A nanobody against a bacterial DUF559 domain-containing protein

The starting design was a 116-residue nanobody, modelled with its three CDRs and part of its framework lying against a largely helical surface of a bacterial DUF559 domain-containing protein. All structures and binding outcomes here were computed, and none came from an experiment.

Target: MTKNKIIPYKPYLKELARELRKNSTIAKVLLWEQIKARRLGFQFHRQVPMDNYIVDFYCHELMLAIEVDGSTHDDEEAVQLDLKRQQKLGNYGVKFLRFEDVDIKNNVENVVKYIEEYIREIE

Starting nanobody: QVQLVESGGGLVQPGGRLRLSCAASGFTGPILAMQWYRQSPGTERELVAAILLSKGITDYGDSVKGRFTISRDNAKTTVYLEMNSLKPEDTATYYCSARTSQYRYWGRGTQVTVSS

The two are predicted to dock like this:
């Protein structure tokens, strides 16, 4: 590991992340099974606190966050706040891939293929 | 249908007190944490206080620590924000938030104005 930049975070997020790992959704479990244990050649972690936020999956070496989204159209203000979250984390150098939970549940292999291709572009 | 309903906002003098409430209803799965955020025009929304519902662990924004207290009533899925020693810079829209395993939900907000 040649890069170990630390992004500070609010202390309660450590405990919330533990709760999220215990209460993981089906889509997050399916994706985690494909990327854990360096299966894509890089170390990912689950439910990683950063600043005021928790990202679903994160690789420190690539500074790559992978997010599993549920619904994207139910609350326009929530969508705008999420874009500002992504922009703020992007200012730290974090890159984002986002997938719908239904796409993961329907065909996780295609999601993994996309992630692998993206990693080749940025590594 | 998921709802977060804030109440208790208003106009108060500097040094005054307010108590905000947020009632959560319509959730089918567990709420893991609830929070208060605030936002002034032209600024980003910032964390004020948070509570983990299972263990009661709390956290606060630096500017409110020691003055504000978050608490809960698990029987009604309600959280409170006791605000003491209010200052003009506490003027903002205060938003309730709830985090489940899948999503973060937001209330519509309640206005707090601290002015003489």
């Amino acid at each position: 590991m040649t890069k170990n930049k630390i992004i500070p975070y609010k202390p309660y997020l450590k405990e919330l992340a533990r709760e999220l790992r215990k209460n993981s959704t089906i889509a997050k479990v399916l994706l985690w099974e494909q990327i854990k244990a360096r299966r894509l050649g890089f170390q990912f972690h689950r439910q990683v606190p950063m600043d005021n936020y928790i990202v679903d999956f994160y690789c420190h070496e690539l500074m790559l966050a992978i997010e599993v989204d549920g619904s994207t159209h139910d609350d326009e203000e929530a969508v705008q706040l999420d874009l500002k979250r992504q922009q703020k984390l992007g200012n730290y150098g974090v890159k984002f891939l986002r997938f719908e939970d239904v796409d993961i549940k329907n065909n996780v292999e295609n999601v993994v293929k996309y992630i692998e291709e993206y990693i080749r572009e940025i590594e | 249908q998921v709802q977060l309903v804030e109440s208790g906002g208003g106009l108060v003098q500097p040094g005054g007190r307010l108590r905000l409430s947020c009632a959560a209803s319509g959730f089918t799965g567990p709420i893991l944490a609830m929070q208060w955020y605030r936002q002034s025009p032209g600024t980003e929304r910032e964390l004020v206080a948070a509570i983990l519902l299972s263990k009661g662990i709390t956290d606060y924004g630096d500017s409110v620590k020691g003055r504000f207290t978050i608490s809960r009533d698990n029987a009604k899925t309600t959280v409170y924000l006791e605000m003491n020693s209010l200052k003009p810079e506490d003027t903002a829209t205060y938003y309730c938030s709830a985090r489940t395993s899948q999503y973060r939900y937001w209330g519509r907000g309640t206005q707090v104005t601290v002015s003489s």

Numbering runs sequentially along each chain and follows no antibody scheme. The binder's L47, A50 and D59 surrounded target Y12, while its L32, A33, L52 and I57 covered the helical stretch from target E15 to L20. CDR3 reached target N23, T25 and K28. Framework residues R45 and D62 formed salt bridges with target E77 and K10, respectively. Each design was made from the template, meaning the best design so far, and compared with it.

1. S54→L/I57→K/D59→N/Y103→T was predicted to destabilize the complex, so the starting design remained the template. In CDR2, K57 gained a salt bridge to target E15, but N59 lacked the aspartate's hydrogen bond to the backbone of target Y12. Neither L54 nor T103 found a steady partner, and the binder's D62 lost its bridge to target K10. These losses may have outweighed the new charge pair.

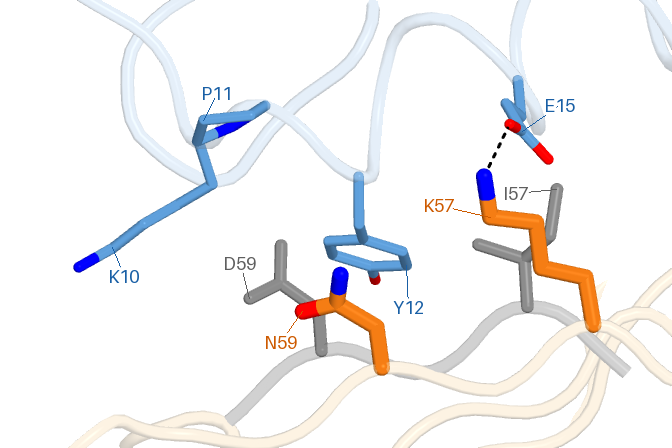
D59→N and I57→K beside target K10, P11, Y12 and E15, with old side chains gray, new ones orange and target residues blue. Throughout, dashed lines are the polar contacts of just the one model drawn; only those that persist from model to model count as bonds in the text.

2. Y103→K/R104→L, both in CDR3, was predicted to boost binding. The tyrosine had only grazed target A78, whereas K103 formed a salt bridge with D74 in a target loop. Position 104 had no steady contact before or after. The new bridge is the likelier explanation, although the changes were not separated. This design became the template.

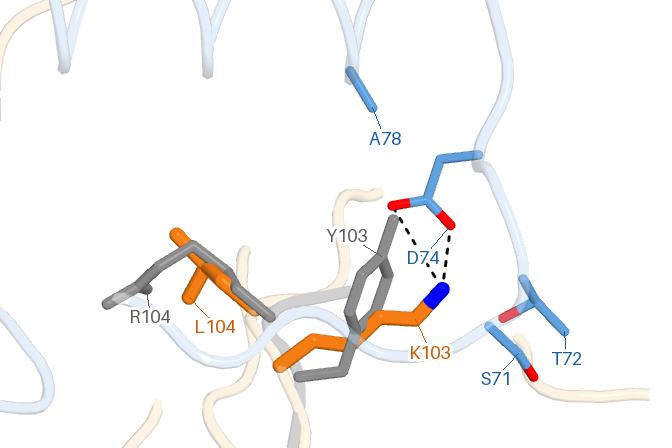
Y103→K and R104→L near target S71, T72, D74 and A78.

3. L32→I/D59→G was predicted to be severely damaging and was discarded. In CDR1, isoleucine gave up target L16 and L20, touching E19 and N23 instead. Glycine removed a side chain that had lain along target K10, P11 and Y12 and hydrogen-bonded to the Y12 backbone. Both changes thinned the interface, so either could be responsible.

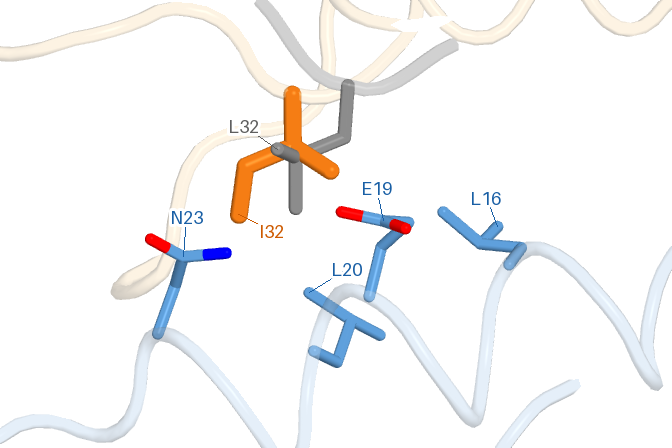
L32→I with target L16, E19, L20 and N23.

4. A50→V/L52→F, both in CDR2, was predicted to diminish binding, and the template stood. Although larger than alanine, V50 made less contact with target Y12. F52 kept target E15 and L16 but lost E19, and the binder's L32 and A33 both came away from L16. The extra bulk may have disturbed the fit against this helix.

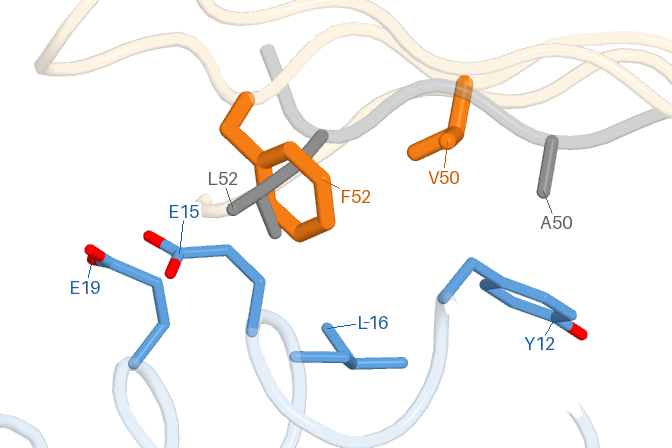
L52→F and A50→V with target Y12, E15, L16 and E19.

5. L32→M/I57→S was predicted to be tolerated, with no clear gain, so it was not kept. Methionine retained target L20 and reached N23 while leaving L16 and E19. Serine dropped the isoleucine's contact with target E15. New CDR3 contacts with target N23 and T25 may have compensated.

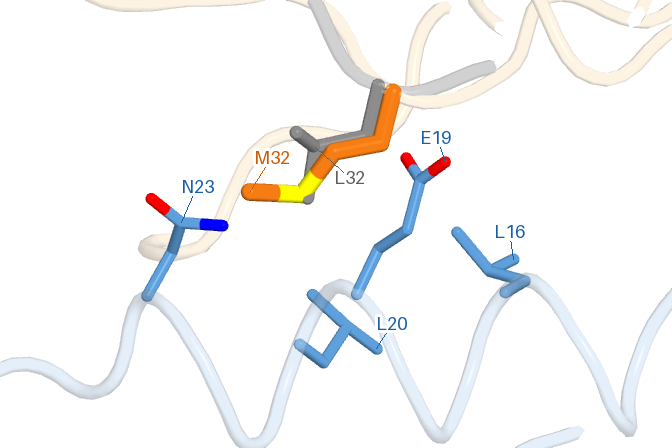
L32→M with target L16, E19, L20 and N23.

6. L32→F/S101→N was predicted to stabilize the complex. The broad ring of F32 kept the leucine's contacts with target L16, E19 and L20 and extended them to N23. In CDR3, N101 hydrogen-bonded to the backbone of target N23 and rested against T25, while its own backbone stayed bonded to target K28. The binder's Q35 also gained a hydrogen bond to target Y12. Wider coverage of the helix and polar contact with the following loop could both have helped, and this design became the template.

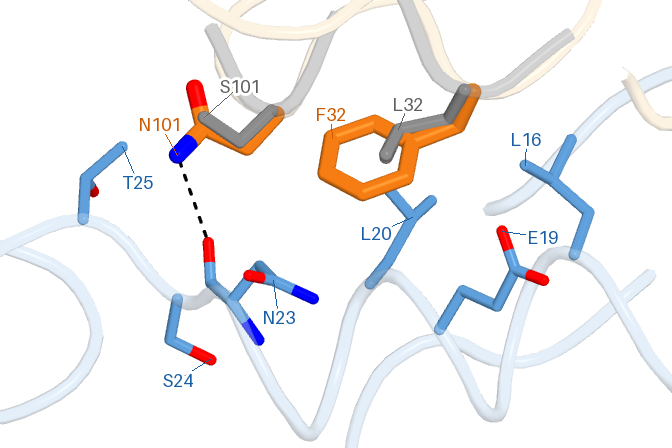
L32→F and S101→N with target L16, E19, L20, N23, S24 and T25.

7. D59→W/N101→S left predicted binding essentially unchanged and was not adopted. Tryptophan lay against target K10 and Y12 without the aspartate's backbone hydrogen bond. Serine lost target T25 but preserved the hydrogen bonds to N23 and K28. Unless the changes offset each other, this suggests that a large ring can stand in for aspartate at 59 and that either small polar residue serves at 101.

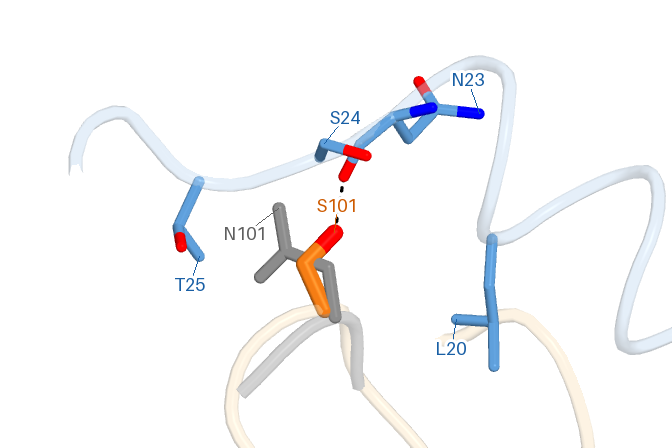
N101→S with target L20, N23, S24 and T25.

8. L52→W/S54→T was predicted to destabilize the complex severely, and no reliable binding arrangement emerged. In the template, which was retained, L52 lay across target E15, L16 and E19, and S54 hydrogen-bonded to E19. Tryptophan may have been too large for that space, but without a dependable model this is conjecture.

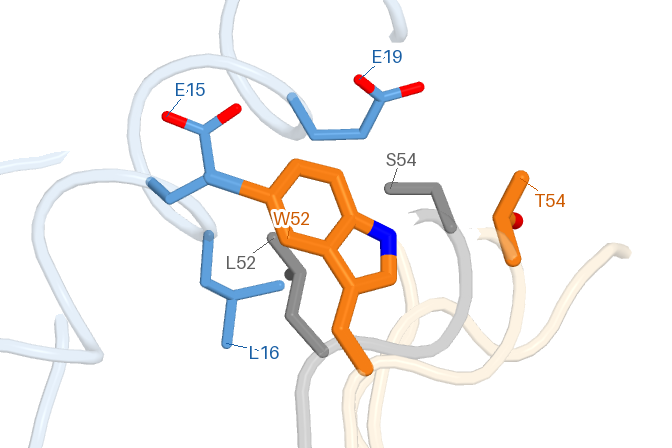
L52→W and S54→T with target E15, L16 and E19.

9. K55→E/I57→V, both in CDR2, was predicted to be damaging and was set aside. Lysine had formed a salt bridge with target E15, whereas glutamate put a negative charge near both E15 and E19. The shorter V57 lost target E15 and only brushed Y12. Repulsion from this acidic helix face is a plausible cause, alongside the reduced packing.

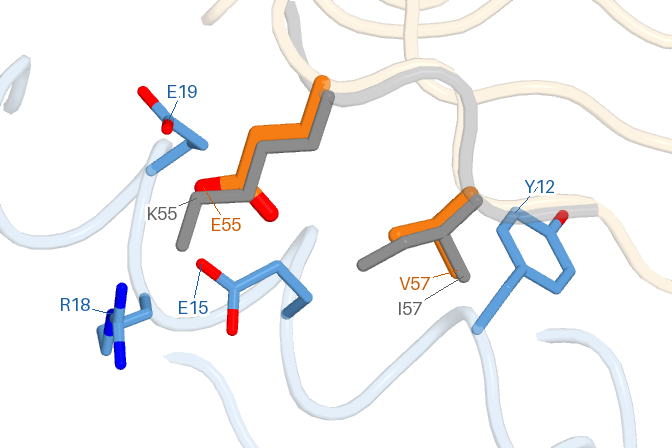
K55→E and I57→V with target Y12, E15, R18 and E19.

10. Q35→I/A50→L/I57→Y/N101→I was predicted to diminish binding sharply, leaving the template in place. I35 could not make the glutamine's hydrogen bond to target Y12, and L50 and Y57 both lost packing against that ring. I101 spread over target L20, N23, S24 and T25 but forfeited the hydrogen bonds to N23 and K28. Hydrophobic contact apparently did not repay these losses, though no single change can be blamed.

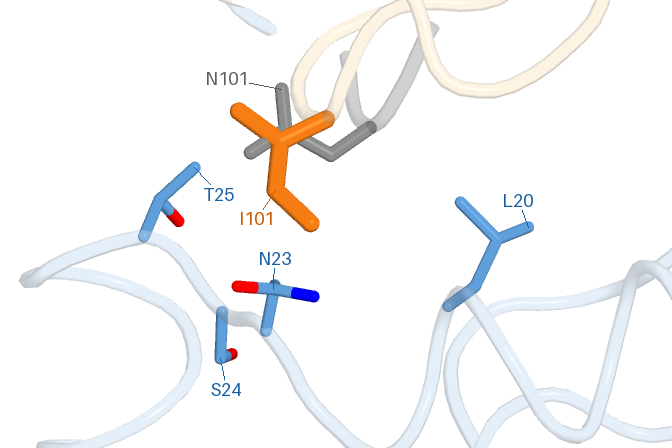
N101→I with target L20, N23, S24 and T25.

11. For L52→F/K55→R, the prediction was a large destabilization, and neither change was kept. F52 touched the same target residues as leucine, and R55 preserved the bridge to target E15. However, the arginine sat near the like charge of target R18, and the binder's S54 lost its hydrogen bond to target E19. These modest differences do not fully explain so large an effect.

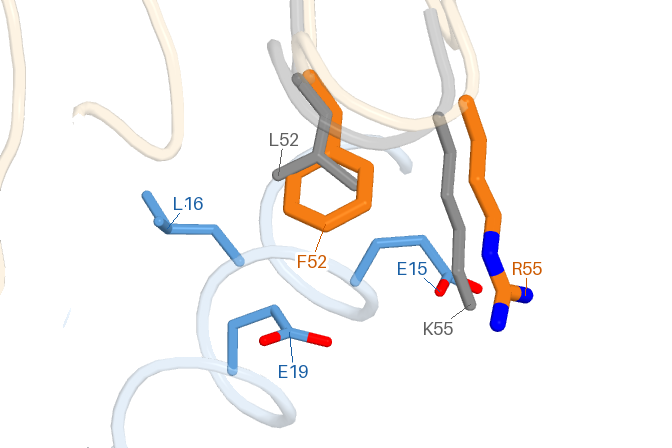
L52→F and K55→R with target E15, L16 and E19.

12. K55→H/T100→I was predicted to be highly damaging and went no further. Histidine still touched target E15 and hydrogen-bonded to E19, but the salt bridge was gone. In CDR3, T100 had skimmed target L20, and I100 found no steady contact. The binder's F32 and L52 both lost target E19, and its Q35 lost the bond to Y12, suggesting a disturbance beyond the changed positions.

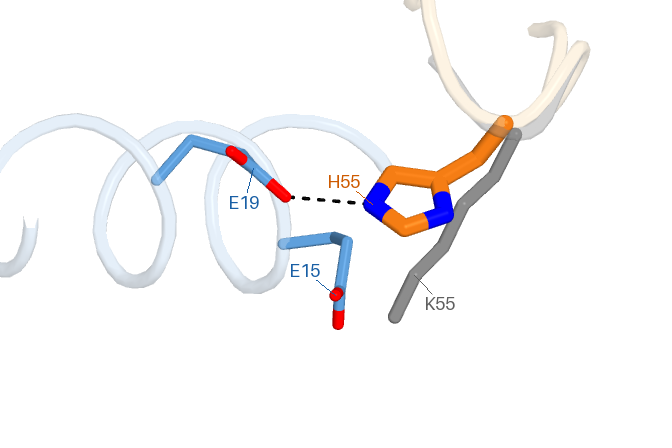
K55→H with target E15 and E19.

13. K55→T/Q102→A was predicted to be neutral, so the template was retained. Threonine gave up the bridge to target E15 and made only glancing contact with E19. In CDR3, alanine lay at the fringe of target T25 and K28, as glutamine had. The bridge from position 55 therefore appeared dispensable, and its loss alone is unlikely to explain designs 9 and 12.

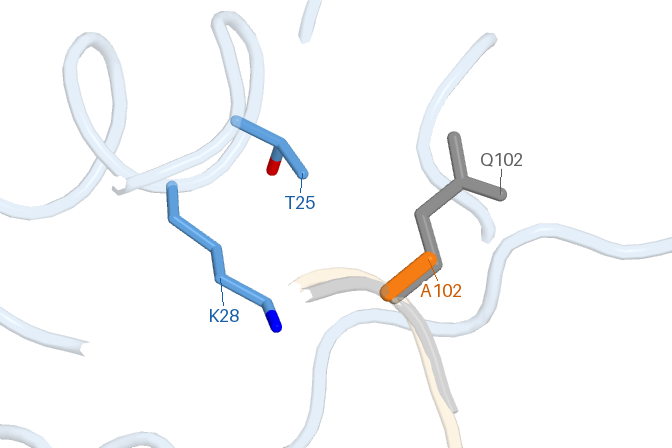
Q102→A with target T25 and K28.

14. I57→L/K103→P was predicted to diminish binding and was dropped. Leucine kept the isoleucine's contacts with target Y12 and E15, while proline lost the salt bridge to target D74. Together with design 2, this points to a useful role for K103, although proline may also have constrained the CDR3 backbone.

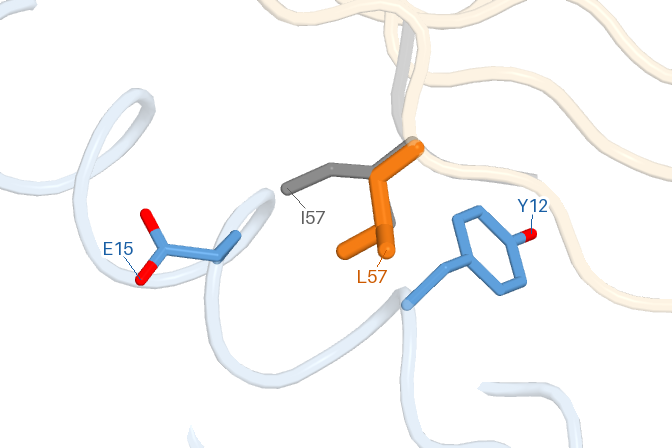
I57→L with target Y12 and E15.

15. F32→Y/S54→R/I57→E/D59→W was predicted to be advantageous and became the template. Y32 kept target E19, L20 and N23 but lost L16, while the binder's R99 regained target L20. W59 lay along target K10, P11 and Y12, without the backbone hydrogen bond. R54 lost the serine's bond to target E19 and remained only marginally in contact, as did E57 with target Y12 and E15. The contacts do not readily explain the gain, and none of the changes can be credited individually.

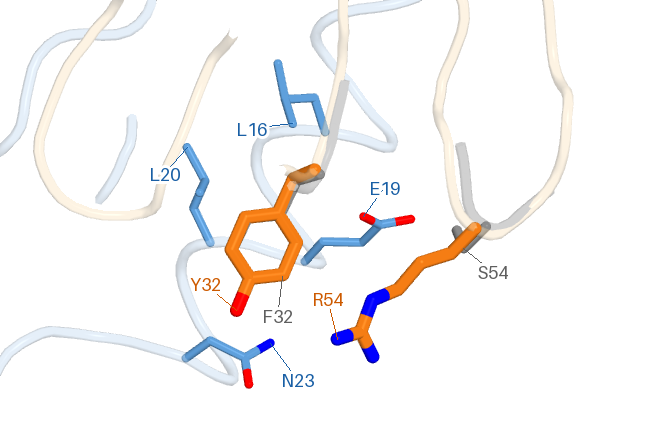
F32→Y and S54→R with target L16, E19, L20 and N23.

16. Q35→F/L52→F was predicted to be severely destabilizing, and the complex could not be modelled with confidence. The template, which stayed, used Q35 to hydrogen-bond to target Y12 and L52 to cover Y12, E15 and L16. Phenylalanine cannot make that hydrogen bond, and the added rings may have crowded this patch.

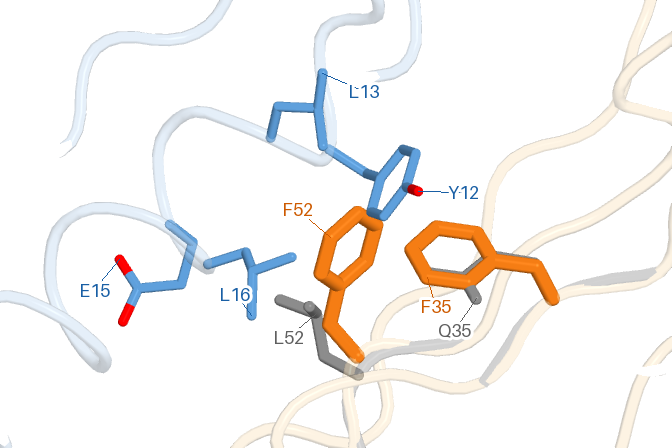
L52→F and Q35→F, with the variant laid onto the earlier design's pose, beside target Y12, L13, E15 and L16.

17. A50→S/L104→A was predicted to diminish binding greatly and was not carried forward. Serine still lay against target Y12, and shortening L104 removed only a faint contact with target Y53. The binder's Y32 lost target E19, and its L47 shifted from target N52 to Y12. A hydroxyl might be poorly accommodated at 50, or L104 might support CDR3, but the contacts leave the size of the effect unexplained.

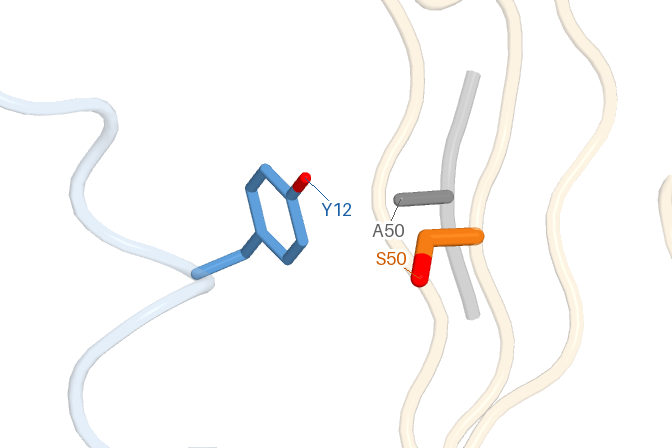
A50→S beside target Y12.

18. Y32→L/W59→D, which restored the starting residues at both positions, was predicted to be damaging, and the template held. Leucine regained target L16 but lost N23. Aspartate recovered the hydrogen bond to the backbone of target Y12 but lost contact with K10. The aromatic pair was thus favored in this background, perhaps for its broader surface, though the contribution of each ring was not resolved.

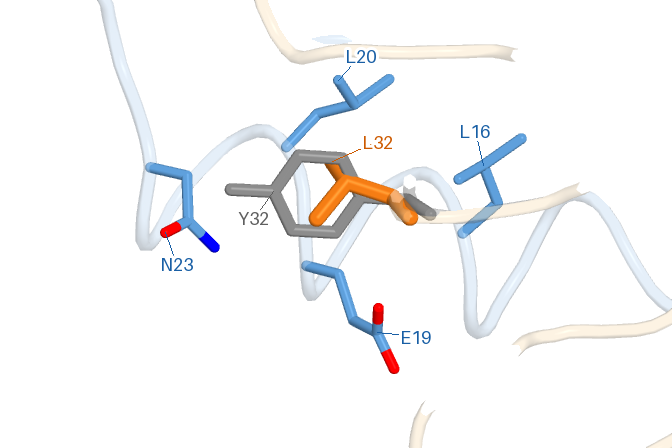
Y32→L with target L16, E19, L20 and N23.

Design 15 was the best overall. It had a confidently modelled interface and was predicted to bind far better than the starting nanobody, from which it differed by L32→Y/S54→R/I57→E/D59→W/S101→N/Y103→K/R104→L.

Final nanobody: QVQLVESGGGLVQPGGRLRLSCAASGFTGPIYAMQWYRQSPGTERELVAAILLRKGETWYGDSVKGRFTISRDNAKTTVYLEMNSLKPEDTATYYCSARTNQKLYWGRGTQVTVSS

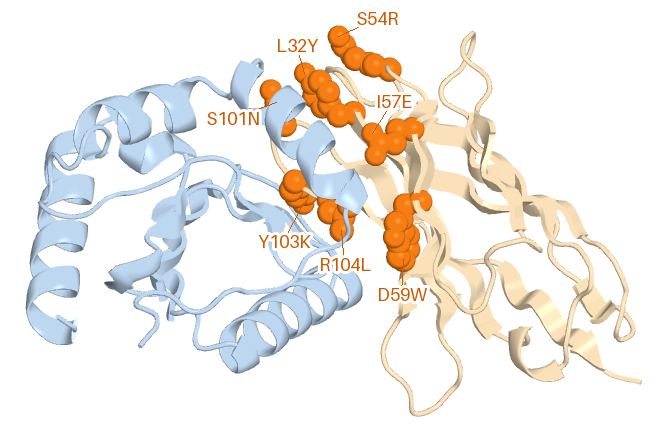
The whole final complex, with the target pale blue, the binder pale orange and side chains that differ from the start shown as orange spheres.

Because the changes always came in groups, the preferences at individual positions are inferences. The predictions favor a binder that fits closely around target Y12 and the adjoining helix, with a small A50, a hydrogen-bonding Q35 and a medium-sized L52. They favor an aromatic residue at binder position 32, over target E19, L20 and N23. At 59, they favor a side chain that engages target K10 to Y12, with aspartate workable and tryptophan preferred in combination with Y32. In CDR3, they favor asparagine or serine at 101 to hydrogen-bond to the target loop, and lysine at 103 to meet target D74. Binder A33, R45, R99 and W106 also carried the modelled interface but were never varied.

The predictions argue against aromatic residues at 52, replacing A50, hydrophobic residues at 35 or 101, glycine at 59 and shortening L104. At 55, facing target E15 and E19, they favor lysine and tolerate threonine, while designs with glutamate, arginine or histidine fared worse or much worse.